# Shaping a nanobody against a bacterial DUF1801 protein

Our target is a bacterial DUF1801 domain-containing protein: MQEFKADNIDQYIALFSPEVQKRLSEIREMVHEQVPGVEETIKYNMPTFFLQGNLLHFAAYKNHIAMYPAPGGDSALAKEIEPYIKGKSTLQFPLKNDLPYDLIRKIIIALVRDHKSRHQIKNQVS

Our starting nanobody, the first baseline, is: QVQLVESGGGLVQAGGSLRLSCVVSGSYSSKDIMGWYRQAPGKQRELVAAIFGEDDTNYVDSVKGRFTISKDNAKKTVYLQMNSLKPEDTADYFCNLDNWDGPDDDVWGQGTQVTVSS

The two are predicted to dock like this:
Amino acid sequence: MQEFKADNIDQYIALFSPEVQKRLSEIREMVHEQVPGVEETIKYNMPTFFLQGNLLHFAAYKNHIAMYPAPGGDSALAKEIEPYIKGKSTLQFPLKNDLPYDLIRKIIIALVRDHKSRHQIKNQVS
Amino acid sequence: QVQLVESGGGLVQAGGSLRLSCVVSGSYSSKDIMGWYRQAPGKQRELVAAIFGEDDTNYVDSVKGRFTISKDNAKKTVYLQMNSLKPEDTADYFCNLDNWDGPDDDVWGQGTQVTVSS
């Protein structure tokens, strides 16, 4: 049984089957598309995106991919993510299904908005 | 300003159990990620278990089925229940917190020693 000792997201993704690698890479790609300049790291043996603080984490498990944290503040999005919520703060996407790309993109956008609000003070009105 | 205080370490015979506790003083959010790491002499610190959200957990394979991480948000406390202990679990155990609303540095406790005798 392999221990999680990946030092970066490339090494982390390489630990999994081709089908799981594809899903992990797709999430990684979506984050870079939505968040130019985002940094990659590993925390708690999980791929972690960092932009003046932790933006989001994701990881593969036996039967699902998790994303943490779930976004807040949007009642319409809250209804869309409800089927994927575990507890109050974790999203789980079953590996038996295709990833809901449009929804995950909305989640990332909302997480960026939440993140800017927490680190906000320097936001400008255009 | 956030501090972590571990307790519950000690000497135990192989096959025994210990429960570690880590109390957070200062800023605490239910969205904080908390974890336990361990470091044996001459080795690098390694993740043992982490908890994020209400009950979503991540364990190193060598402790799966034997160790359980849990938290009590009201008490600002994370626990590590360690069952079926083995001599190879001997290490300093460190609590870690990734503070959601705080600075970007991880917070670490001072550690608590666990010694498992055969």
């Amino acid at each position: 049984m392999q221990e999680f000792k990946a030092d970066n997201i490339d090494q982390y993704i390489a630990l999994f089957s081709p089908e799981v690698q594809k899903r992990l890479s797709e999430i990684r790609e979506m984050v870079h598309e939505q968040v130019p300049g985002v940094e990659e790291t590993i925390k708690y043996n999980m791929p972690t995106f960092f932009l003046q603080g932790n933006l989001l984490h994701f990881a593969a498990y036996k039967n699902h991919i998790a994303m943490y944290p779930a976004p807040g503040g949007d009642s319409a999005l809250a209804k869309e993510i409800e089927p994927y919520i575990k507890g109050k703060s974790t999203l789980q996407f079953p590996l038996k299904n295709d990833l809901p790309y449009d929804l995950i993109r909305k989640i990332i956008i909302a997480l960026v908005r939440d993140h800017k609000s927490r680190h906000q003070i320097k936001n400008q009105v255009s | 300003q956030v501090q972590l205080v571990e307790s519950g370490g000690g000497l135990v015979q192989a096959g025994g159990s210990l429960r570690l506790s880590c109390v957070v003083s200062g800023s605490y959010s239910s969205k904080d990620i908390m974890g336990w790491y361990r470091q044996a002499p001459g080795k690098q610190r390694e993740l043992v278990a982490a908890i994020f959200g209400e009950d979503d957990t991540n364990y190193v394979d060598s402790v799966k089925g034997r160790f359980t991480i849990s938290k009590d948000n009201a008490k600002k406390t994370v626990y590590l229940q360690m069952n079926s202990l083995k001599p190879e679990d001997t290490a300093d155990y460190f609590c870690n917190l990734d503070n959601w609303d705080g600075p970007d540095d991880d917070v670490w406790g001072q550690g608590t020693q666990v010694t498992v005798s055969s």

Let's look at the site, numbering each chain sequentially rather than by an antibody scheme. Target Tyr44 sits on a loop, surrounded by binder Ile33, Tyr37, Leu47, Ala50, Asn96 and Asp98. Nearby, target strands present Met46, His57 and Tyr68. Every structure and every shift in binding here is computed, not measured.

## 1. I33T + G35D

In CDR1, Ile33 rests against target Tyr44, His57 and Tyr68, while Gly35 has no steady partner. The result is a large predicted loss. No reliable pose emerges; added polarity may suit this aromatic patch poorly.

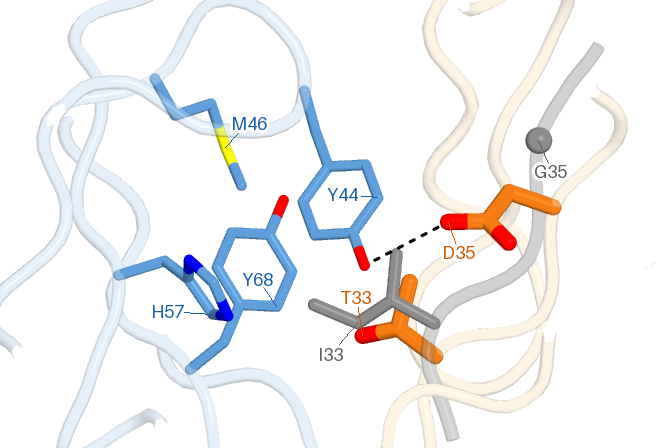
I33T + G35D, with old side chains gray, new ones orange, and target Tyr44, Met46, His57 and Tyr68 blue. The close-ups each come from a single predicted structure, whose polar contacts are dashed; a bond that most other predictions lack is treated as absent in the text.

## 2. G53F + D98S

Gly53 in CDR2 grazes target Tyr68, Ser89 and Thr90; Asp98 in CDR3 hydrogen-bonds to target Tyr44 and Asn54. The pair is predicted to impair binding. Phe53 adds packing and Ser98 bonds to target Lys43, but both original bonds disappear, which may outweigh those additions.

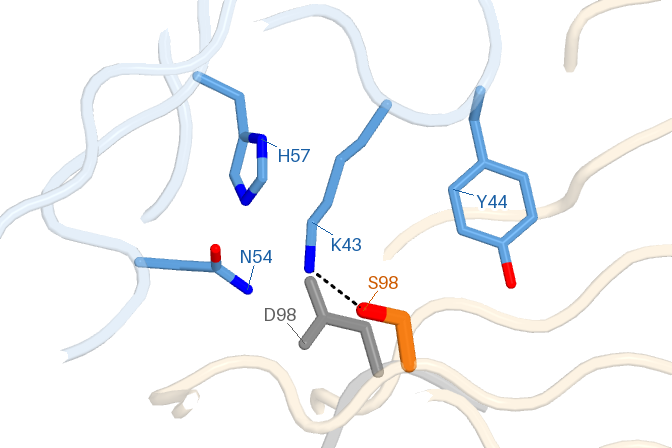
D98S beside target Lys43, Tyr44, Asn54 and His57.

## 3. G53Y + N96I

Now Gly53 changes alongside CDR3's Asn96, which hydrogen-bonds to target Tyr44. We get a predicted loss. Tyr53 reaches target Lys86 and Gly87, while Ile96 still touches Tyr44 without that bond, a plausible cost.

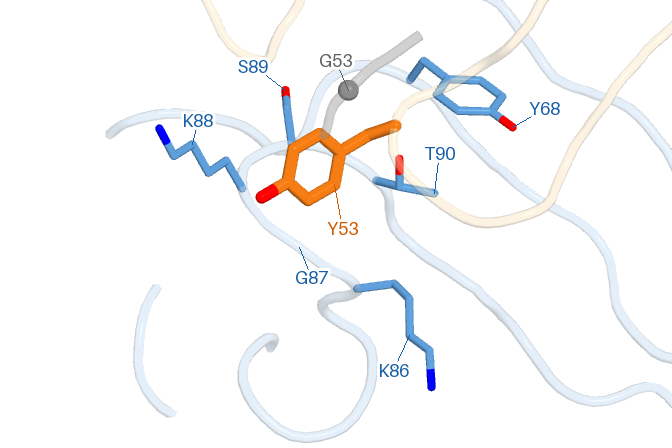
G53Y near target Tyr68, Lys86 and Gly87.

## 4. I33F + D56L + N96Y

Binder Ile33 and Asn96 both meet target Tyr44, and CDR2's Asp56 touches target Thr90. Predicted binding falls sharply, leaving no dependable pose. Two new rings might crowd Tyr44, though we can't separate the changes.

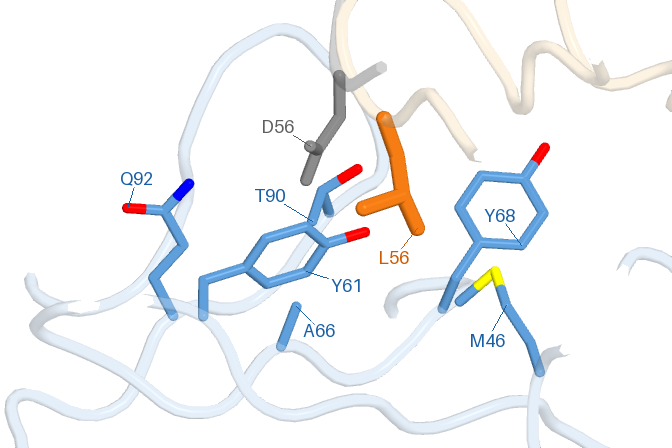
D56L near target Tyr61, Tyr68 and Thr90.

## 5. A50V + F52Y + N58H

In CDR2, Ala50 touches target Tyr44, Asn58 bonds to that residue's backbone, and Phe52 covers target Met46 and Tyr68. Predicted binding hardly moves, so the baseline stays. Tyr52 and His58 both hydrogen-bond to target Tyr61, perhaps offsetting the lost backbone bond.

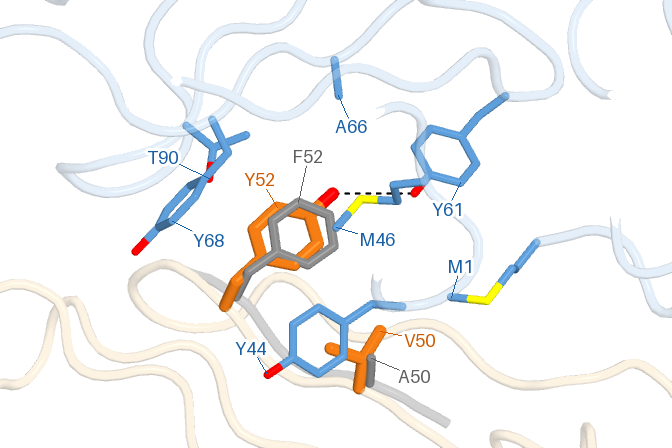
F52Y + A50V with target Tyr44, Met46, Tyr61 and Tyr68.

## 6. F52L + L97M + W100H

Alongside Phe52, two CDR3 residues change: Leu97, which brushes target Tyr44, and Trp100, which lies against target Pro69 and Arg118. The prediction is essentially unchanged, and nothing carries forward. Leu52 and His100 keep their predecessors' partners, suggesting some latitude at both positions.

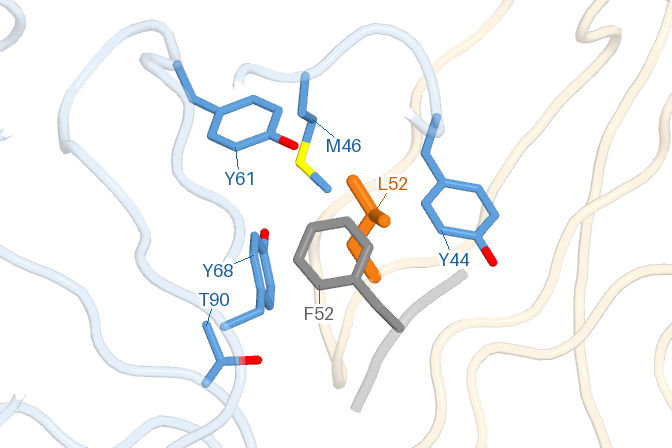
F52L beside target Met46 and Tyr68.

## 7. K31F + T57K

CDR1's Lys31 makes a backbone hydrogen bond to target Tyr68, and CDR2's Thr57 skims target Tyr61. This variant is predicted to impair binding. Phe31 finds no lasting partner, and binder Ile33 leaves target His57, so CDR1 may sit less well.

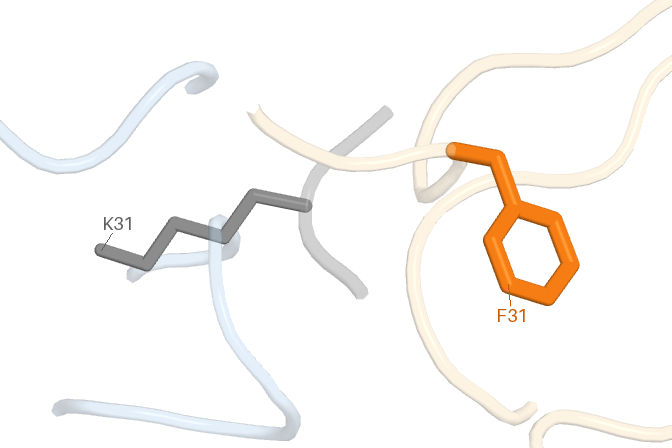
K31F, with the old binder overlaid on the new pose and no target residue near enough to draw.

## 8. N58T + D98Y + D101R

Binder Asn58 and Asp98 both hydrogen-bond with target Tyr44, while Asp101 in CDR3 just reaches target Arg118. Here the predicted loss is large. The complex cannot be placed with confidence, possibly because two supports for Tyr44 change at once.

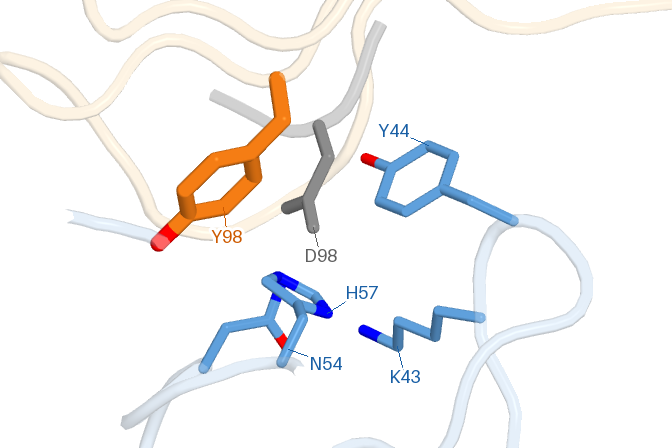
D98Y near target Lys43, Tyr44, Asn54 and His57.

## 9. F52T + D56E + N96D

Binder Phe52 contacts target Met46 and Tyr68, Asp56 meets target Thr90, and Asn96 bonds to target Tyr44. Together the changes bring a predicted loss. Glu56 gains hydrogen bonds to target Tyr68 and Gln92, and Asp96 keeps the Tyr44 bond. But small Thr52 no longer reaches Met46, and that hydrophobic contact may matter more.

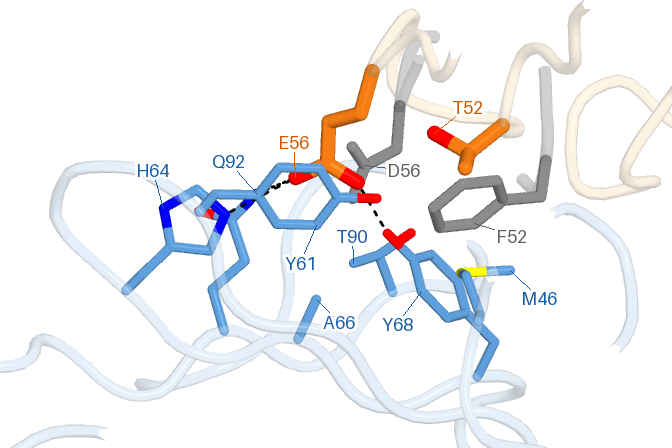
D56E + F52T with target Met46, Tyr68 and Gln92.

## 10. I33F + F52Q

Binder Ile33 and Phe52 share target Tyr68 as a packing partner. Replacing them is predicted to impair binding severely. Without a trustworthy pose, we can only suspect that polar glutamine, the added ring, or their combination disturbs this patch.

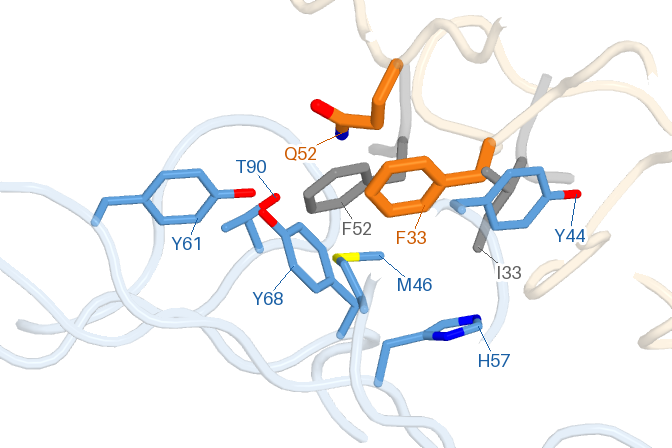
I33F + F52Q near target Tyr44, Met46 and Tyr68.

## 11. D56Y + D98F + D104E

Three binder aspartates change: Asp56 by target Thr90, Asp98 by target Tyr44 and Asn54, and CDR3's Asp104, grazing target Gly53. A predicted loss follows. Both new rings pack broadly and Glu104 meets target Phe50, yet Phe98 makes no hydrogen bonds. Packing seems a poor substitute there.

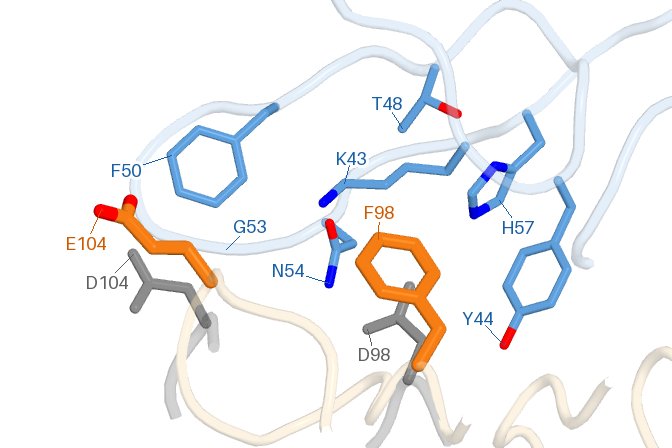
D98F + D104E with target Tyr44, Phe50, Asn54 and His57.

## 12. K31G + D101E

Binder Lys31 bonds through its backbone to target Tyr68, and Asp101 lightly touches target Arg118. Predicted binding stays about level, and we keep the baseline. Gly31 only skims the target and Glu101 has no stable contact, so both original side chains look dispensable.

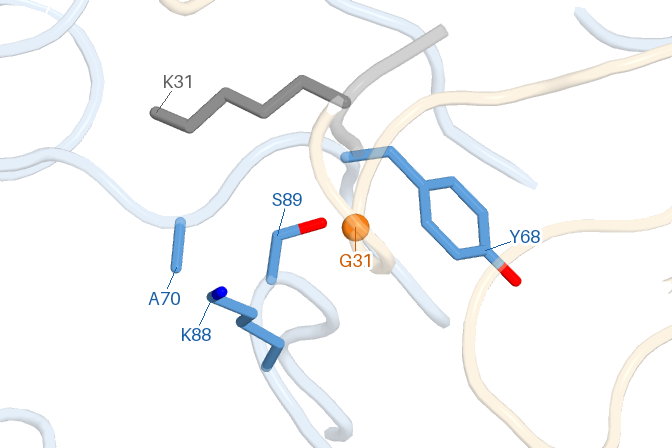
K31G near target Tyr68, Ala70, Lys88 and Ser89.

## 13. F52M + D56H + D98E

We return to binder Phe52 on target Met46 and Tyr68, Asp56 on target Thr90, and Asp98 on target Tyr44 and Asn54. This combination is predicted to improve binding and becomes the baseline.

Met52 preserves the hydrophobic contacts. His56 nestles among target Tyr61, His64, Tyr68 and Gln92, hydrogen-bonding to His64 and Tyr68. Glu98, one carbon longer than aspartate, bonds to both target Asn54 and His57. Pairing packing with hydrogen bonds probably helps, though no single change can take the credit.

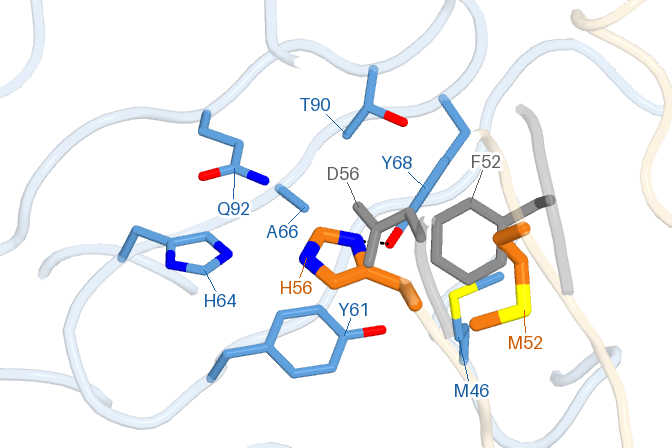
D56H + F52M with target Met46, Tyr61, His64 and Tyr68.

## 14. A50F + H56A + N58I

In CDR2, Ala50 and Asn58 contact target Tyr44, while His56 bonds to target His64 and Tyr68. We see a large predicted loss. The pose shifts: Phe50 reaches target Met46, Ala56 gives up histidine's network, and Ile58 lacks the bond to Tyr44's backbone. Lost bonds and added bulk could both contribute.

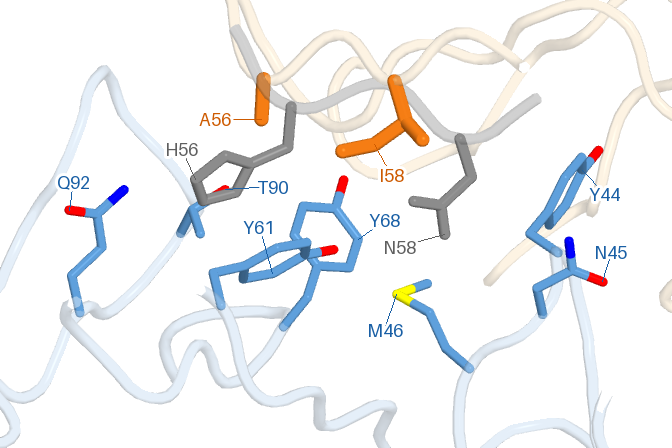
H56A + N58I near target Tyr44, Tyr61, Tyr68 and Thr90.

## 15. I33V + Y59I + E98D

Binder Ile33 now rests on target Tyr44, CDR2's Tyr59 brushes target Asn45, and Glu98 bonds to target Asn54 and His57. The changes are predicted to impair binding greatly. Asp98 gains a salt bridge to target Lys43 but misses His57, while binder His56 loses its bond to target His64. These mixed exchanges don't fully explain so large a drop.

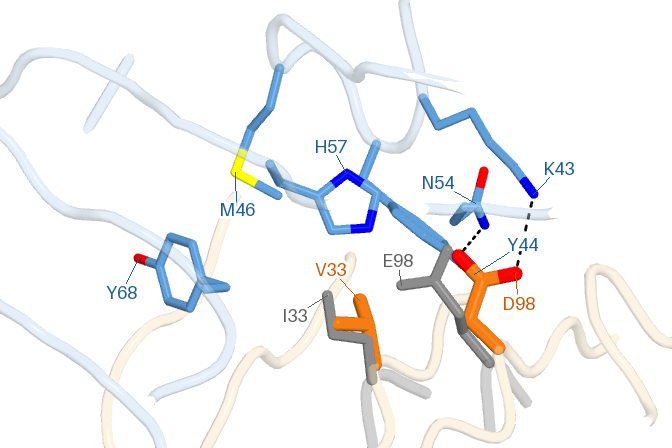
E98D + I33V with target Lys43, Tyr44, Asn54 and His57.

## 16. K31I + I33F

In the baseline's CDR1, Lys31 touches target Pro69 and Ser89 and bonds to the backbone of target Ala70; Ile33 meets target Tyr44. The outcome is a predicted gain, and both changes carry forward.

Ile31 has no steady contact, but Phe33 lies against target Tyr68, Pro69 and Ser89. Binder Asp32 and Gly35 gain hydrogen bonds to target Ser89 and Tyr44, respectively, suggesting that CDR1 settles differently. I33F also appears in two large predicted losses, so its value probably depends on its neighbors.

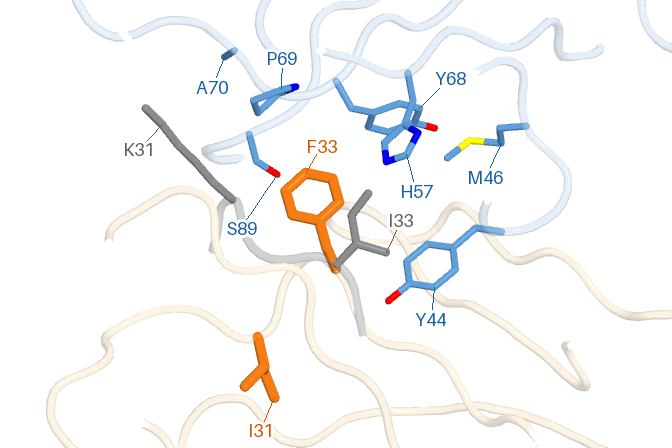
I33F + K31I with target Tyr44, Tyr68, Pro69 and Ser89.

## What this target wants

Variant 16 is our best design, with K31I + I33F + F52M + D56H + D98E giving a large predicted gain over the start and a confidently modelled interface: QVQLVESGGGLVQAGGSLRLSCVVSGSYSSIDFMGWYRQAPGKQRELVAAIMGEDHTNYVDSVKGRFTISKDNAKKTVYLQMNSLKPEDTADYFCNLENWDGPDDDVWGQGTQVTVSS

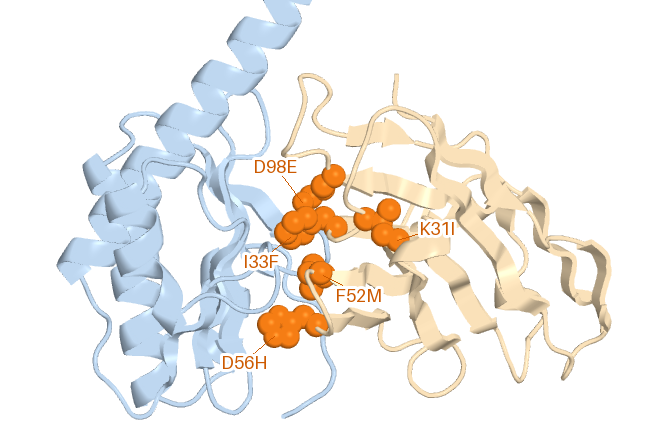
The whole final complex, target pale blue and binder pale orange, with changed side chains as orange spheres.

The predictions favor enclosing target Tyr44 with binder Tyr37 and Leu47, small residues at 35 and 50, and hydrogen-bonding asparagines at 58 and 96. Around target Met46 and Tyr68, they favor a sizable hydrophobic side chain at binder position 52, histidine at 56 and, in that company, phenylalanine at 33. In CDR3, they favor glutamate at 98, which ends up pairing with target Lys43 and His57, while Trp100 covers target Pro69 and Arg118.

They argue against crowding target Tyr44, putting threonine or glutamine at binder position 52, adding rings at 53, or trading the hydrogen bonds at 58, 96 and 98 for packing alone. Because every variant combines changes, these preferences remain inferences.